# Mutations in a nanobody against ribonuclease VapC

Target, the bacterial ribonuclease VapC: METSTTSDTVLGFDTGFFQRLYARDAQATTAWDDVRAERAVGAISCITLFELERLGLRGGVLPRDVAEGLVRSLPVTCRVVWLGADDGADRLHRAVRLAHGNGLAMADAIILTSLLDAGATTVYTTDSDFERYDGPVHVVQL

Starting nanobody, numbered sequentially along the chain: QVQLQESGGGLVQPGGSLRLSCAASGTDFRLNEFGWYRQAPGKERELVASILFNFLITYAESVEGRFTISRDNVKNTLYLQMNSLKPEDTAMYYCRDLYTGSWGQGTQVTVSS

Co-folded model of the target and the binder:
Amino acid sequence: METSTTSDTVLGFDTGFFQRLYARDAQATTAWDDVRAERAVGAISCITLFELERLGLRGGVLPRDVAEGLVRSLPVTCRVVWLGADDGADRLHRAVRLAHGNGLAMADAIILTSLLDAGATTVYTTDSDFERYDGPVHVVQL
Amino acid sequence: QVQLQESGGGLVQPGGSLRLSCAASGTDFRLNEFGWYRQAPGKERELVASILFNFLITYAESVEGRFTISRDNVKNTLYLQMNSLKPEDTAMYYCRDLYTGSWGQGTQVTVSS
Repeated sequence: METSTTSDTVLGFDTGFFQRLYARDAQATTAWDDVRAERAVGAISCITLFELERLGLRGGVLPRDVAEGLVRSLPVTCRVVWLGADDGADRLHRAVRLAHGNGLAMADAIILTSLLDAGATTVYTTDSDFERYDGPVHVVQL
Repeated sequence: QVQLQESGGGLVQPGGSLRLSCAASGTDFRLNEFGWYRQAPGKERELVASILFNFLITYAESVEGRFTISRDNVKNTLYLQMNSLKPEDTAMYYCRDLYTGSWGQGTQVTVSS
């Protein structure tokens, strides 16, 4: 197993990425293979864990057992950005400014702020609203 | 308690094949991600292949195209089909439940003339 001693490529994923991964989207599959092979570090917000489980309970495109398995696997596989006491108000403060400045909904702003805090340089998403963000991150629209 | 028991290792000539099995109990076999790892002499333990359900399958670059991971949810058994074996595949092979972090005891694969 090779471990980088400096900056690895960090790939950020929102909830829609995992729906496309389940649907076997080629770009999603390639990005995920890079994370599993440790060629890149995968990052998610804890909000994505919440949204995946909710999607599974709704029973639409993502079956309940698949959502449950993903929620079990992702904290082992990915860097998860949690909302805890030590992150205080600062992460939320930055997310509010990002939401206001870019016209993003609350969940999207928390997700994007979390991915940036995890060091993501590329973000894979199905949400075209992330294209509004004009910071130093490459957005891959799935 | 989680119990993982590997079998199917052995001595084989280059170009040969082996199938490893890992019988799992005490775990949510259907829901948890499972993988095969190996440790060659003088090297770190490395991921060989992992599987979640039937669609999230990953292989190490060194084995892709030659090895196939699969699972049987009725028998709670994980498999690794190893084809076109090479001397560099010689290692102790371990089954792992990636959610619980549990390891099997390992099964030795030796590829030599």

All structures and binding effects here are computed, so experiments might show something different.

1. The first mutant pairs D28G in CDR1 with Y99H in CDR3. Both original residues meet the target's Arg72, Asp28 through a salt bridge and Tyr99 by packing. The mutant is predicted to bind far worse than the start and is dropped. It has no reliable pose. A weaker hold on Arg72 is a plausible cause, but the two mutations cannot be separated.

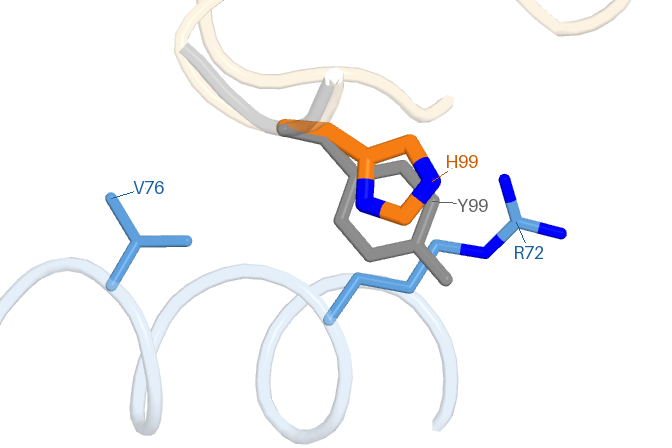
Y99H laid onto the earlier pose near target Arg72 and Val76, with the old side chain gray, the new one orange and target residues blue. Dashes in these pictures mark polar contacts in a single prediction; the discussion ignores those that don't recur across predictions.

2. L52R replaces a CDR2 leucine that lies against Gly69 and Leu70 on a target helix. Predicted binding is much worse, so the leucine stays. No dependable pose emerges, though a long, positive side chain may be unwelcome so near the target's Arg36.

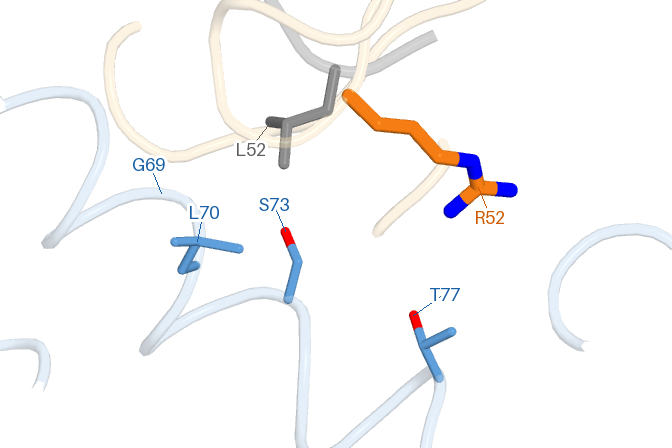
L52R beside target Gly69, Leu70, Ser73 and Thr77.

3. F55M changes the CDR2 phenylalanine that rests on the target's Tyr22, Arg24 and Val66. This mutant is predicted to bind far worse and is set aside. Of those partners, methionine keeps only Tyr22, and new packing by the binder's Leu56 and Thr58 does not compensate. The patch probably suits a broad ring better than a flexible chain.

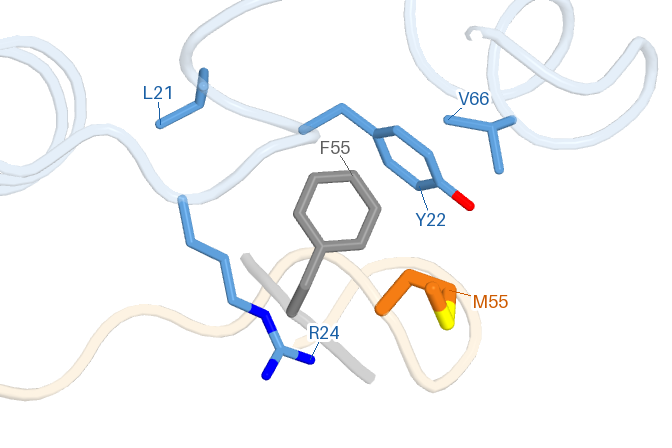
F55M among target Leu21, Tyr22, Arg24 and Val66.

4. S50D comes with L98F. In CDR2, Ser50 hydrogen-bonds to the target's Arg36, while Leu98 in CDR3 grazes the target's Val76. The pair is predicted to bind much worse and is not kept. Aspartate beside arginine looks attractive, but without a trustworthy pose the contacts cannot explain the loss or assign it to either mutation.

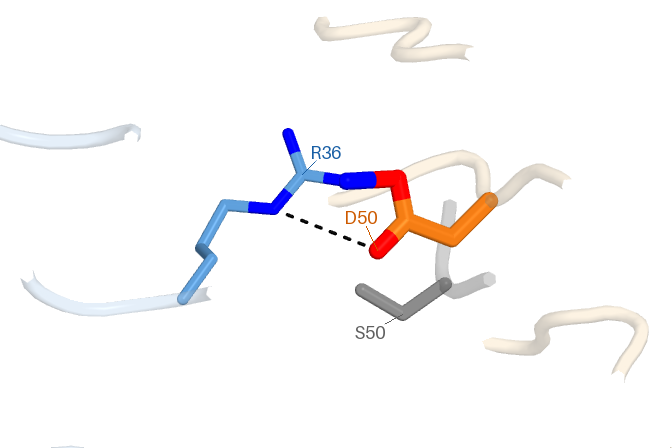
S50D next to target Arg36.

5. L52E puts an acid in place of the leucine covering the target's Gly69 and Leu70. Predicted binding is about the same, and the start remains the best design so far. The pose shifts: Glu52 forms a salt bridge with target Arg36 and a hydrogen bond with target Trp32, while the binder's Arg30, Leu31 and Phe53 lose contacts with target Asp65. The gains and losses appear to cancel.

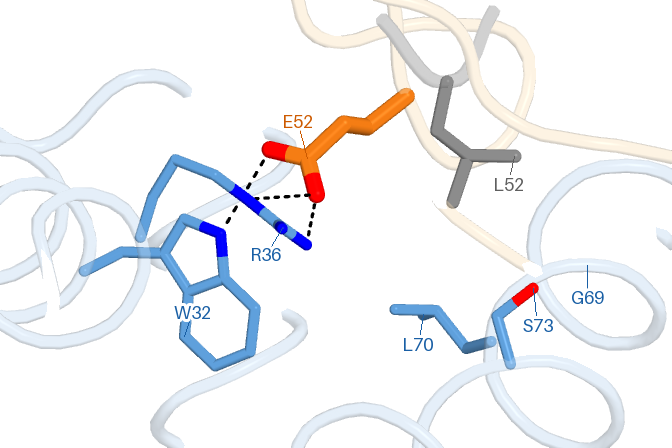
L52E with target Trp32, Arg36, Gly69, Leu70 and Ser73.

6. L52Q and F55L alter two CDR2 residues, the leucine on target Gly69 and Leu70 and the phenylalanine on target Tyr22, Arg24 and Val66. The mutant is predicted to bind far worse and is discarded. Its placement is uncertain. Losing the ring at 55 would fit the F55M result, although glutamine may contribute.

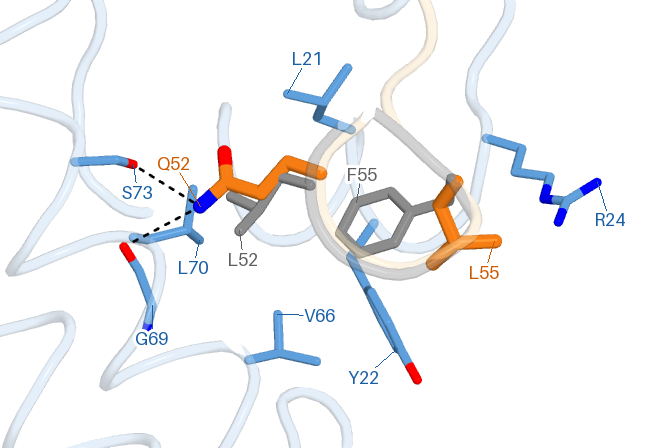
F55L and L52Q near target Tyr22, Arg24, Val66, Gly69 and Leu70.

7. N54E changes a CDR2 asparagine that only brushes Arg24, in a target loop. Predicted binding is essentially unchanged, and the mutation is not carried forward. Glu54 finds no lasting partner, which suggests that a nearby opposite charge is not enough to secure a salt bridge.

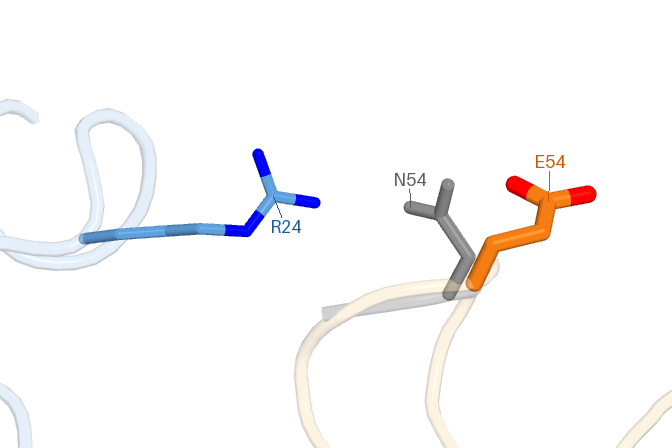
N54E near target Arg24.

8. L31R, L52Y, N54W and L98Y arrive together. Leu31 in CDR1 lies against target Asp65, Glu68 and Arg72, and Leu52 against target Gly69 and Leu70. The binder's Asn54 and Leu98 just reach target Arg24 and Val76, respectively. Binding is predicted to be far worse, and none is kept. No convincing pose is found; four larger side chains may simply crowd the interface.

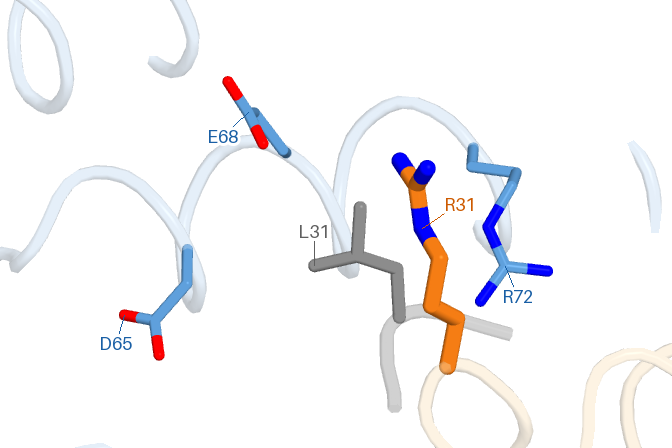
L31R beside target Asp65, Glu68 and Arg72.

9. F55W enlarges the ring that sits on the target's Tyr22, Arg24 and Val66. The mutant is predicted to bind better and becomes the best design so far. Trp55 packs against target Leu21 as well as Tyr22 and Arg24, though the binder's Phe53 slips off target Asp65. The indole probably covers this largely hydrophobic patch more fully.

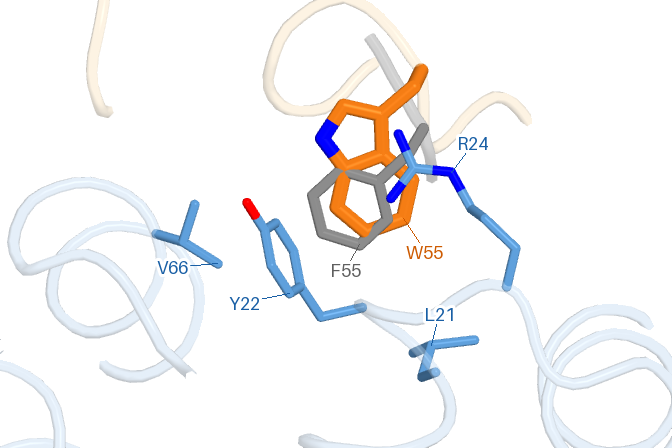
F55W among target Leu21, Tyr22, Arg24 and Val66.

10. R30K, F53L, N54D and Y99Q are added to the Trp55 design. There, Arg30 skims target Asp65, Phe53 rests on target Val66 and Gly69, Asn54 has no stable partner, and Tyr99 leans on target Arg72. Predicted binding is better, and all four are carried forward. Gln99 keeps the packing on Arg72 and adds a hydrogen bond to its backbone. Leu53 touches the helix only lightly, and Lys30 and Asp54 make no persistent contact. The binder's framework Leu47 now meets target Arg36 and Ala37, while Ser50 trades its hydrogen bond to Arg36 for packing. The new backbone bond may help, but this mutant cannot apportion the credit.

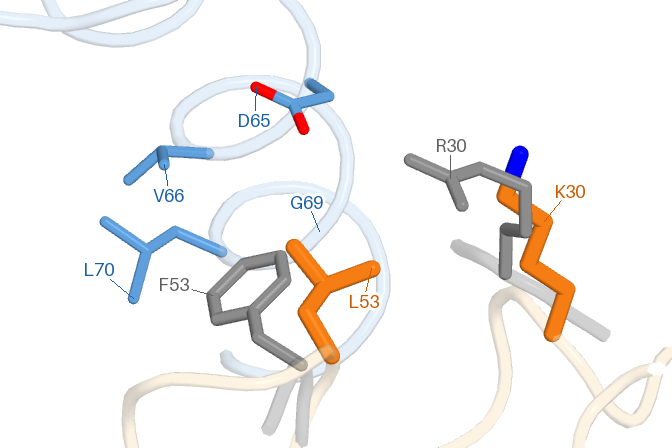
F53L and R30K with target Asp65, Val66, Gly69 and Leu70.

11. W55F restores phenylalanine where tryptophan now covers the target's Leu21, Tyr22, Val66 and Leu70. The mutant is predicted to bind worse, so Trp55 stays. Phenylalanine loses Leu21 while retaining the other partners, supporting the idea that the indole's extra reach matters.

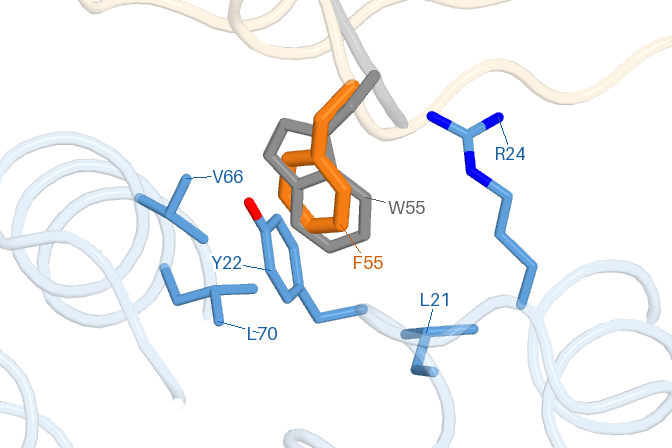
W55F among target Leu21, Tyr22, Arg24, Val66 and Leu70.

12. N32D is combined with L52Q. Asn32 in CDR1 hydrogen-bonds to target Arg72, and Leu52 by now only grazes target Gly69, Leu70 and Ser73. Predicted to bind better, this mutant takes over as the best design so far. Asp32 forms a salt bridge with Arg72, and Gln52 hydrogen-bonds to Ser73 and the Gly69 backbone. The binder's Asp28 gives up its salt bridge to Arg72, and its Glu33 the bond to Ser73. Glycine leaves the helix backbone accessible, which may suit an amide, but either mutation could drive the gain. The earlier mutant carrying L52Q had a different background and no ring at 55.

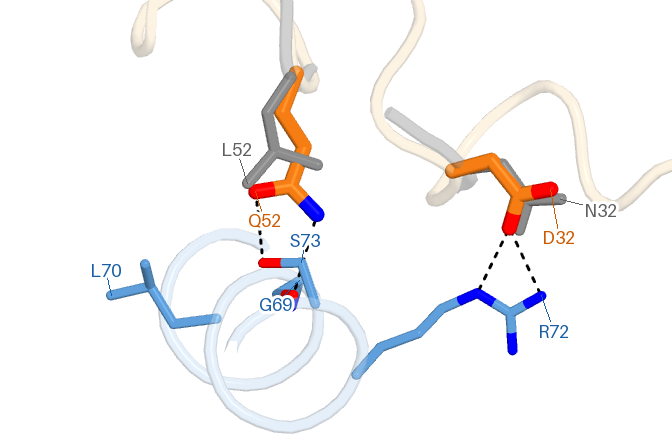
L52Q and N32D with target Gly69, Leu70, Arg72 and Ser73.

13. D32Y, L56K, L98P and Q99R span all three CDRs. Asp32 and Gln99 hold target Arg72, Leu56 lies on target Leu21 and Trp32, and Leu98 now meets target Arg36. Predicted binding is far worse, and the set is dropped. The pose is unresolved, but removing a salt bridge, adding positive charge near Arg72, charging a hydrophobic contact and constraining CDR3 with proline could each do harm.

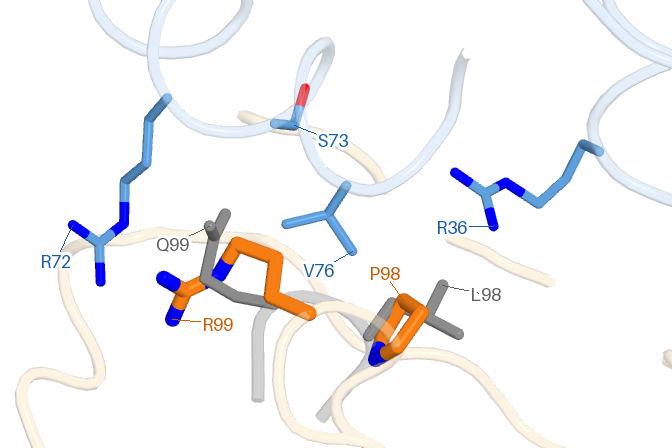
Q99R and L98P laid onto the earlier pose near target Arg36, Arg72, Ser73 and Val76.

14. L53F returns phenylalanine to a position where leucine packs against the target's Asp65 and Val66. It is predicted to bind worse, and Leu53 is retained. The ring settles on target Val66, Gly69 and Leu70. Despite some gains elsewhere, the binder's Gln52, Leu31 and Leu47 lose packing on target Gly69, Arg72 and Ala37, respectively. In this background, the bulkier residue seems to disturb how the binder sits.

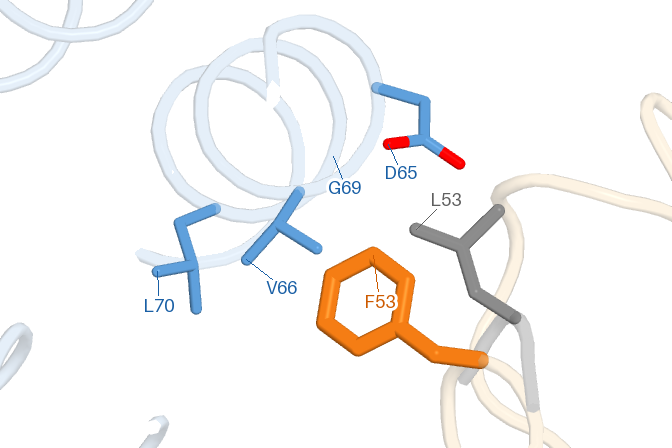
L53F beside target Asp65, Val66, Gly69 and Leu70.

15. L31D, Q52L, L56N and L98R are tried together. Leu31 contacts target Glu68 and Arg72, Gln52 bonds to target Gly69 and Ser73, Leu56 covers target Leu21 and Trp32, and Leu98 touches target Arg36. The mutant is predicted to bind much worse and is not adopted. With no reliable pose, possible causes include lost hydrogen bonds, lost hydrophobic packing and like charges placed beside Glu68 and Arg36.

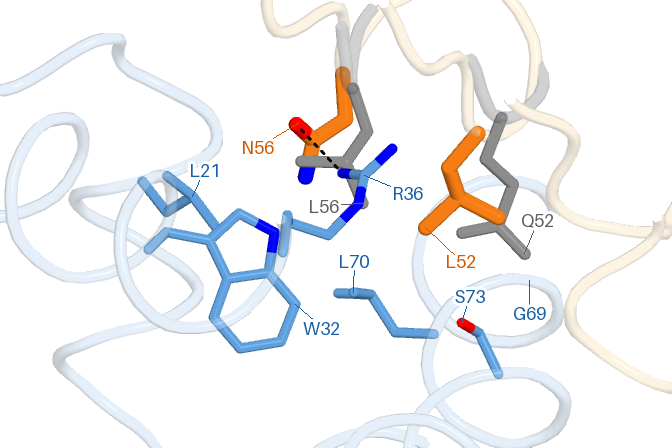
Q52L and L56N near target Leu21, Trp32, Gly69 and Ser73.

The best design overall is mutant 12, which carries R30K, N32D, L52Q, F53L, N54D, F55W and Y99Q and is predicted to bind far better than the start, with a confidently modelled interface.

Its sequence: QVQLQESGGGLVQPGGSLRLSCAASGTDFKLDEFGWYRQAPGKERELVASIQLDWLITYAESVEGRFTISRDNVKNTLYLQMNSLKPEDTAMYYCRDLQTGSWGQGTQVTVSS

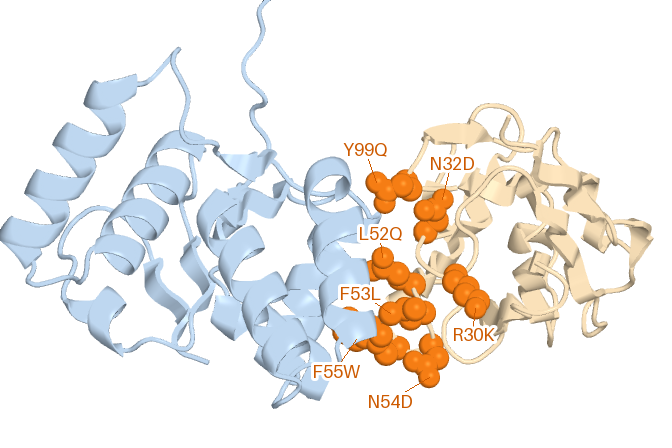
The final complex, with the target pale blue, the binder pale orange and side chains that differ from the start as orange spheres.

The predictions favor a binder whose CDR2 covers the target's hydrophobic surface. The clearest preferences, each tested by a single mutation, are tryptophan at 55, spanning target Leu21, Tyr22, Val66 and Leu70, and leucine over phenylalanine at 53. The binder's Leu56 extends this cover to target Trp32.

Polar groups are favored along the adjoining target helix, although they were introduced in combinations: an acid at 32 for target Arg72, glutamine at 99 for that arginine's backbone, and glutamine at 52 for target Gly69 and Ser73. The binder's Asp28 and Leu31 also pack against Arg72. The other central target arginine, Arg36, takes a salt bridge from the binder's Glu33 and packing from its Leu47, Ser50, Thr58 and Leu98. Binder positions 30 and 54 appear to contribute little direct contact in the end.

The predictions argue against a smaller or nonaromatic residue at 55 and against arginine at 52. Less certainly, they also disfavor stripping away the partners of target Arg72 or putting charged residues in place of the binder's leucines at 31, 56 and 98.